User: The target is a bacterial DUF2780 domain-containing protein.

Target sequence: MSSFDIKEKTLDLIELLIKKLGINHQQAMGGAGLILQVAKDKLDGSDFSELAKHISGLDDILAAAPKSGGLMGSLGGLASGLGGGGDKIAMMTKLAGGFSKLDLGTDMIMKFFPVIETYFRKKGDDALDSVLNKITNKFG

Starting nanobody, numbered sequentially: EVQLVESGGGLVQAGESLRLSCAASGSTDSILLMGWYRQPPGKQREGVAAIFILGLTAYAESVKGRFAISKANAKNTVYLQMNSLRPEDTAVYYCKVDTVDGSYWGQGTQVTVSS

Predicted complex (target, then binder):
Amino acid sequence: MSSFDIKEKTLDLIELLIKKLGINHQQAMGGAGLILQVAKDKLDGSDFSELAKHISGLDDILAAAPKSGGLMGSLGGLASGLGGGGDKIAMMTKLAGGFSKLDLGTDMIMKFFPVIETYFRKKGDDALDSVLNKITNKFG
Amino acid sequence: EVQLVESGGGLVQAGESLRLSCAASGSTDSILLMGWYRQPPGKQREGVAAIFILGLTAYAESVKGRFAISKANAKNTVYLQMNSLRPEDTAVYYCKVDTVDGSYWGQGTQVTVSS
Repeated sequence: MSSFDIKEKTLDLIELLIKKLGINHQQAMGGAGLILQVAKDKLDGSDFSELAKHISGLDDILAAAPKSGGLMGSLGGLASGLGGGGDKIAMMTKLAGGFSKLDLGTDMIMKFFPVIETYFRKKGDDALDSVLNKITNKFG
Repeated sequence: EVQLVESGGGLVQAGESLRLSCAASGSTDSILLMGWYRQPPGKQREGVAAIFILGLTAYAESVKGRFAISKANAKNTVYLQMNSLRPEDTAVYYCKVDTVDGSYWGQGTQVTVSS
């Protein structure tokens, strides 16, 4: 990460994650990639496009996510048959597996979410805020 | 590698309670998810309840409000409190854990609920 001072309001998503969480570039890229891939899979295309407008280098971030496969691909199977609550747990278990591949503790998932939400909320975009409200209402 | 030891099964009357325990040993730091499946007579295994390492829980609809899953992190143990038992809860109950390296199953414990 550059040592140059950049005001927090001008930081891109990856720079903000590095600054706020004290993690390295690969961890920020990979962790954001995992979370954004879940968002891409769970949101309809128009809602995800509203998020994507505000993320420079989105394709590189998505590509940095550790790949699902082998044992990671089967994570959360216990929970996936338990309805909506089980689907959330299965998703969180897969994220935790991916974070483990990045040498990030499971608790870091919960630290990534507020940083990412704050990044988008500070854009001041009504359409984006509407998408974020859908996310928090559906999963909150 | 994780080893699981289940206990607490048995024969009870409808309306009574049982508490199952599952103690994990070995490489327990890699555990992400713990839970219970059951296999009723002549049927396939079905999920019952799960608890994520950070505490989120989920239940099958058929047991919601009657069963409660919990864990004791210091003991690497998951519990299933089963209240208001019904004959259809009769099954072999299996503890399962998901880790970063794989899934592990207990040997199963029989729960029989007579009317």

All structures and effects described here come from a prediction model, not from measurements, and real binding may differ.

What does the nanobody substitution pair L32->I + L54->H do?

Reply: L32 in CDR1 rests against target L75, T93 and A96, and L54 in CDR2 against T106. The candidate is predicted to bind more weakly. H54 hydrogen-bonds to the target's D107 backbone, but I32 loses L75 and binder F52 loses T106. The lost packing may outweigh the new bond.

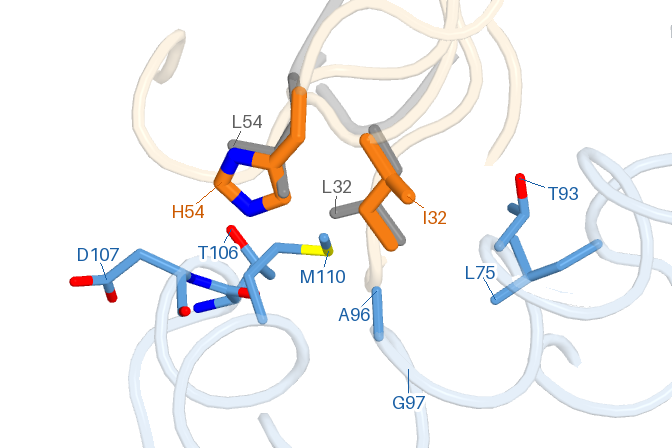
L32->I + L54->H near target L75, T93, A96, T106 and D107, with old side chains gray, new ones orange and target residues blue. Only one of the repeated predictions is pictured each time, with dashes for its possible hydrogen bonds; the description keeps to bonds found in a majority of the models.

User: What about L54->M + T57->I?

Reply: L54 meets target T106, while T57, also in CDR2, only grazes I89. Predicted affinity is essentially unchanged, so the baseline stays. M54 additionally reaches target M110, but binder Y37 and A50 lose target L78, perhaps cancelling the gain.

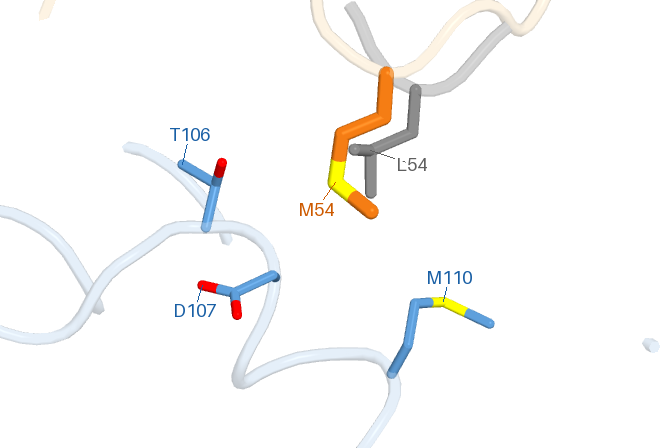
L54->M beside target T106, D107 and M110.

User: And F52->N?

Reply: F52 in CDR2 lies against target I89, M92, T93, A96 and T106. The modelled interaction gets stronger, making this the baseline. N52 keeps I89 and hydrogen-bonds to T93, while binder L54 and L56 gain target M92. A small polar side chain probably suits the threonine and lets neighboring leucines settle closer.

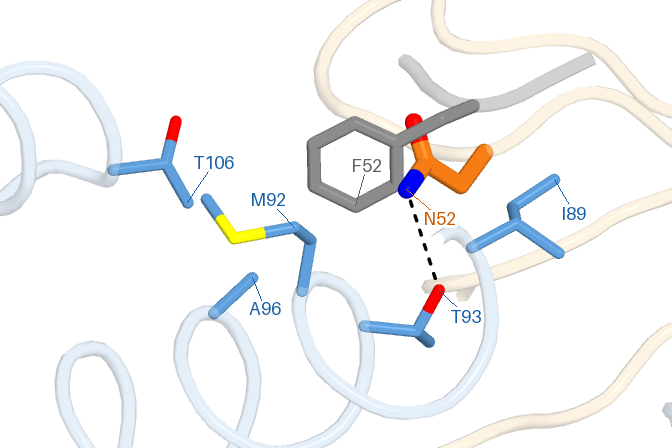
F52->N among target I89, M92, T93, A96 and T106.

User: How does N52->R + G102->Y fare?

Reply: N52 touches target I89 and bonds to T93; G102 in CDR3 brushes L71. This candidate ranks far worse, with no reliable binding arrangement predicted. Either larger side chain might crowd the interface.

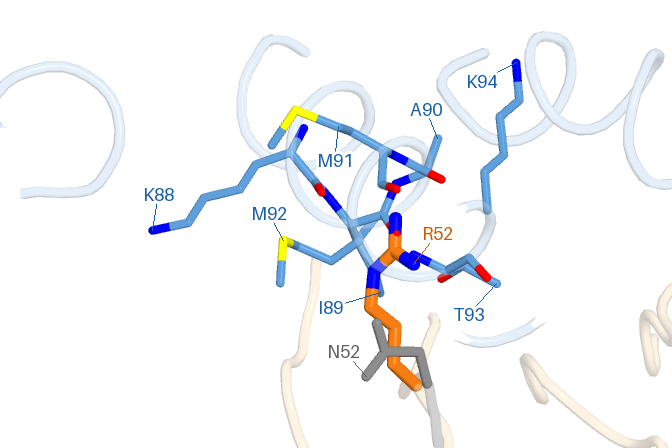
N52->R, laid onto the earlier design's pose, near target I89, M92 and T93.

User: What happens with N52->W alone?

Reply: It replaces the same contacts with target I89 and T93. Predicted affinity is much lower, and the nanobody's placement becomes uncertain. Together with the phenylalanine and arginine results, this suggests that position 52 has little room for bulk.

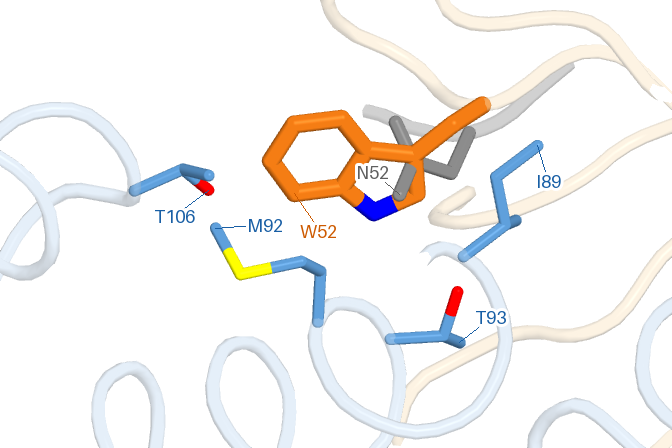
N52->W near target I89, M92, T93 and T106.

User: What about T57->I + D98->F?

Reply: T57 skims target I89, and D98 in CDR3 touches L75. The pair is predicted to improve binding and becomes the baseline. I57 remains peripheral, whereas F98 contacts target L71, S74, L75 and L78. A ring plausibly suits these leucines better than a negative charge, though neither substitution is tested alone.

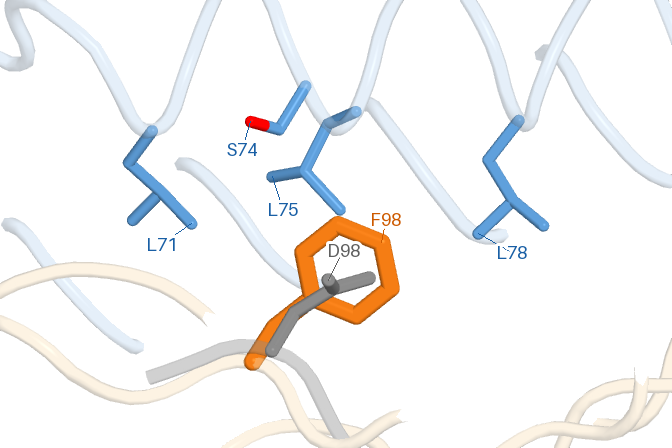
D98->F against target L71, S74, L75 and L78.

User: And L33->Y + I51->R?

Reply: L33 in CDR1 nestles against target L78, I89 and T93; I51 in CDR2 hardly reaches I89. The modelled interaction gets weaker. Y33 loses T93, and R51 finds no lasting partner. Tyrosine may fit poorly, or arginine may disturb its loop.

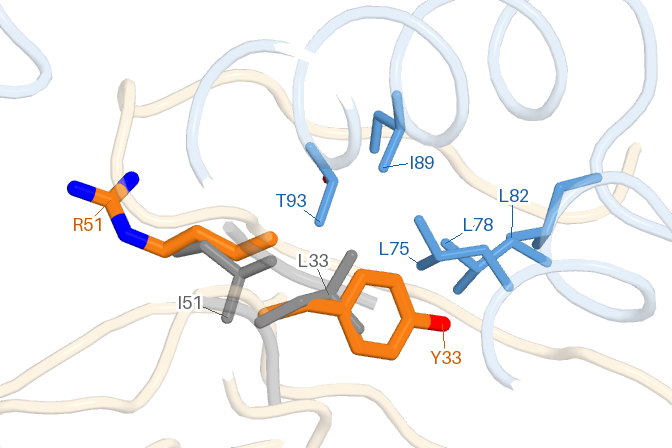
L33->Y + I51->R near target L78, I89 and T93.

User: How about L54->F + A58->L?

Reply: L54 touches target M92 and T106, and A58 in CDR2 sits against L82, G85 and I89. The candidate ranks worse. F54 adds target A96, while L58 trades G85 for G86. These contacts do not explain the decline.

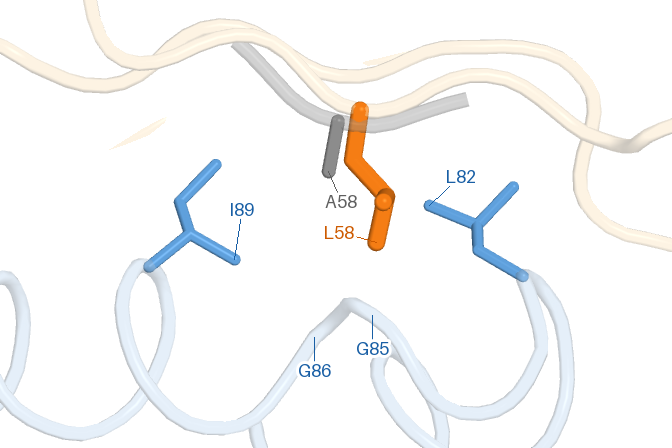
A58->L beside target L82, G85, G86 and I89.

User: What does I53->L + A58->M do?

Reply: I53 in CDR2 contacts target T106, and A58 contacts L82, G85 and I89. Binding is predicted to be much weaker. L53 picks up target A96 as binder L32 loses it, and M58 gives up L82. Losing that hydrophobic contact may contribute.

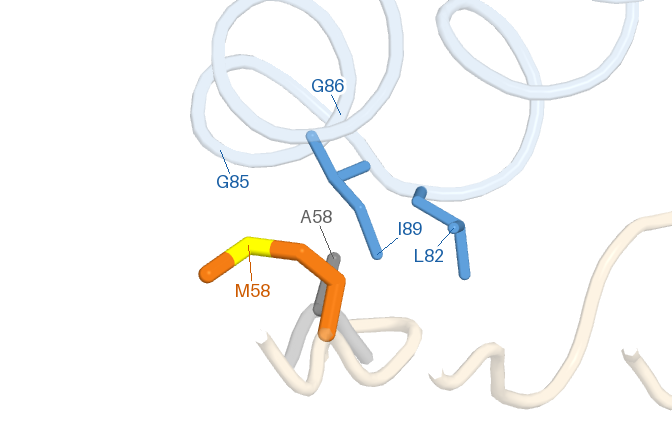
A58->M near target L82, G85, G86 and I89.

User: And A58->Y by itself?

Reply: The alanine again starts against target L82, G85 and I89. Predicted affinity is lower. Y58 retains those partners, adds G86 and hydrogen-bonds to the L82 backbone, so the contacts offer no clear reason.

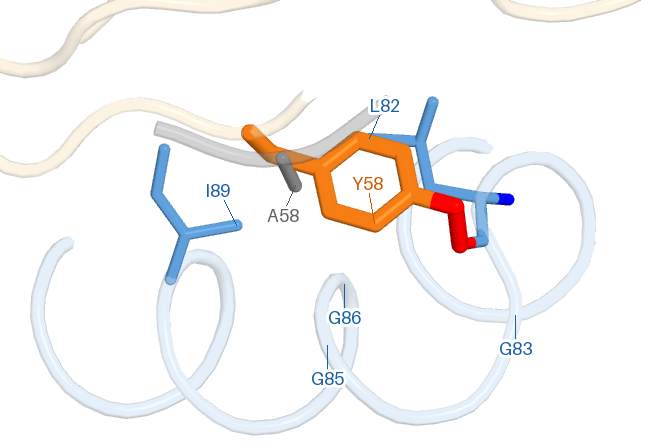
A58->Y beside target L82, G85, G86 and I89.

User: What about L33->V + I53->F?

Reply: L33 meets target L78, I89 and T93, and I53 meets T106. The pair is predicted to impair binding severely. V33 keeps its partners, but F53 only skims the target, and binder N52 loses its bond to T93. One or both substitutions may shift CDR2 out of place.

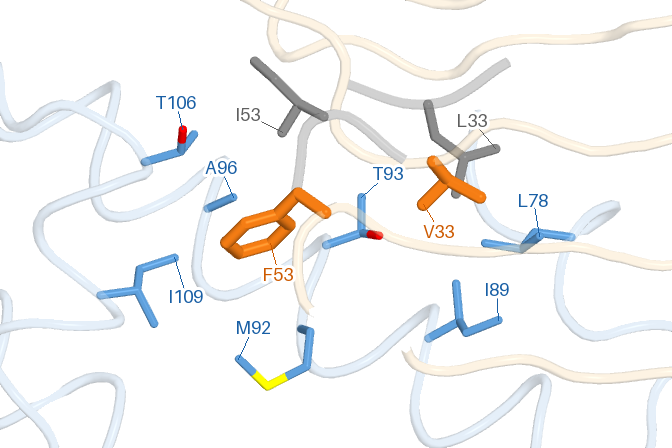
L33->V + I53->F near target L78, I89, T93 and T106.

User: How does L33->I + Y59->R compare?

Reply: L33 lies against target L78, I89 and T93, while Y59 in CDR2 just brushes L82. The modelled interaction gets much weaker. R59 stays marginal, I33 exchanges target I89 for L75, and binder L56 also loses I89. A looser hold on I89 could be responsible.

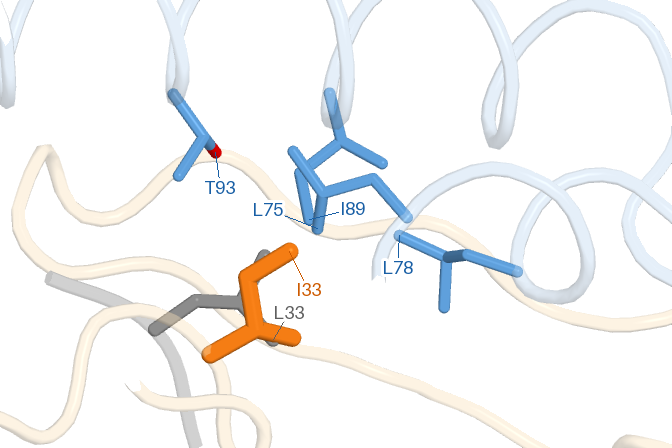
L33->I among target L75, L78, I89 and T93.

User: And A58->Y + F98->H?

Reply: A58 touches target L82, G85 and I89; F98 covers L71, S74, L75 and L78. This candidate is predicted to bind more tightly and becomes the baseline. Y58 hydrogen-bonds to the backbone of target L82 and G84, and H98 to that of S74 while keeping L75 and L78. Binder framework residue Y37 gains target G81 and L82. Since A58->Y alone ranks worse, the benefit probably comes from histidine or from the pairing.

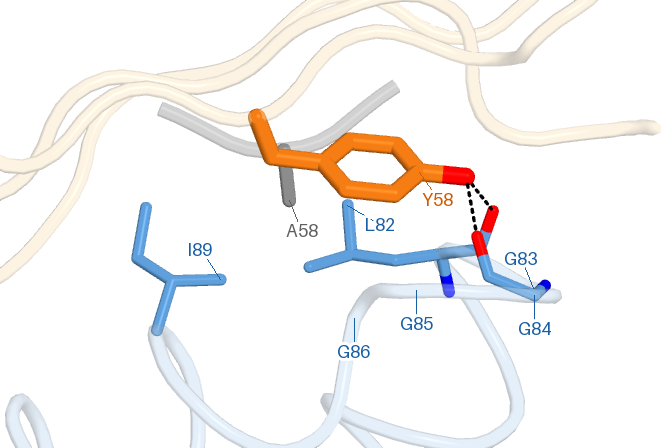
A58->Y along target L82, G84, G85, G86 and I89.

User: What does Y58->A + S103->D do?

Reply: Y58 bonds to target L82 and G84 and leans on G85, G86 and I89; S103 in CDR3 grazes S74. Predicted affinity is lower. A58 retains only L82 and G85, D103 stays peripheral, and binder H98 loses its bond to S74. The ring may support histidine's placement, although the added charge could also matter.

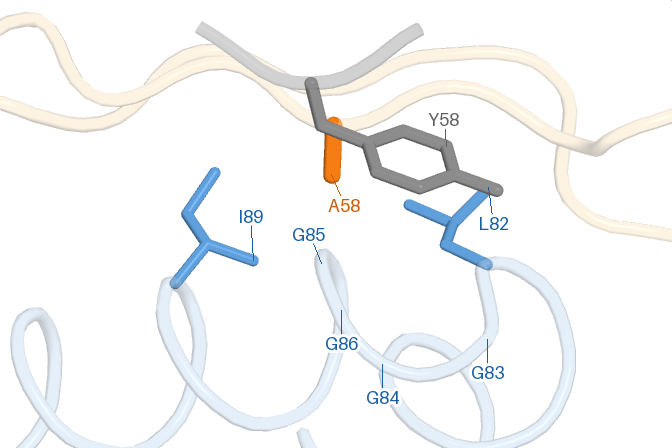
Y58->A near target L82, G84, G85 and I89.

User: What about Y58->F?

Reply: The tyrosine bonds to the target's L82 and G84 backbone and lies along L82, G85, G86 and I89. The candidate ranks about the same, so Y58 stays. F58 keeps the packing without the hydrogen bonds, suggesting that the hydroxyl adds little.

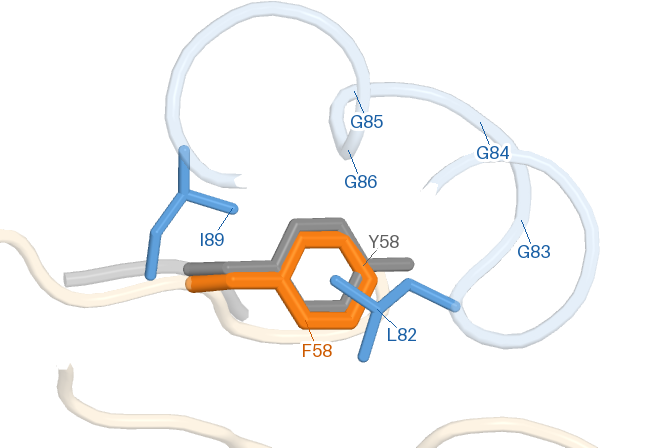
Y58->F along target L82, G84, G85, G86 and I89.

User: And L33->T?

Reply: L33 sits among target L78, I89 and T93. The substitution is predicted to impair binding greatly, leaving no dependable model of the complex. Threonine is shorter and more polar, and like valine and isoleucine it branches near the backbone, so leucine's shape probably matters alongside its hydrophobicity.

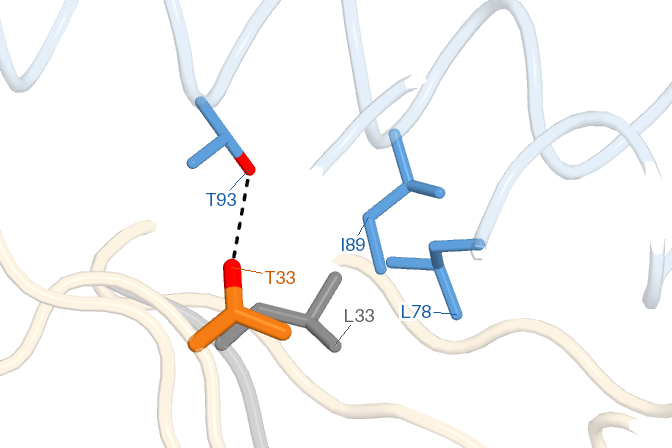
L33->T near target L78, I89 and T93.

User: Which design is best overall, and what does this target want?

Reply: The best carries F52->N + T57->I + A58->Y + D98->H and ranks far better than the start, with a confidently modelled interface.

Final sequence: EVQLVESGGGLVQAGESLRLSCAASGSTDSILLMGWYRQPPGKQREGVAAINILGLIYYAESVKGRFAISKANAKNTVYLQMNSLRPEDTAVYYCKVHTVDGSYWGQGTQVTVSS

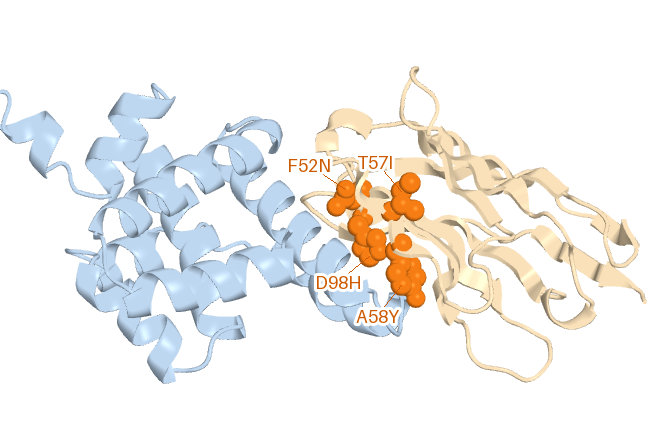
The final complex, with the target pale blue, the nanobody pale orange and side chains that differ from the start as orange spheres.

The predictions favor hydrophobic cover for the target's helices, with a few well-placed polar groups. Binder L33 is preferred against target L78, I89 and T93, and a small asparagine at 52 to bond with T93. Binder L32 covers target L75, while I53, L54 and L56 together cover I89, M92 and T106.

At binder 98, histidine combines leucine packing with a bond to the target's S74 backbone. With it present, tyrosine or phenylalanine at 58 suits the glycine-rich stretch after target L82. CDR3 adds backbone bonds and a salt bridge from binder D101 to target K101, though their value is untested.

The predictions argue against bulk at 52, threonine at 33 and enlarging 58 while F98 is present. Other replacements at 33 and 53 also fare poorly, though only in pairs. Extra contacts alone do not ensure higher predicted affinity.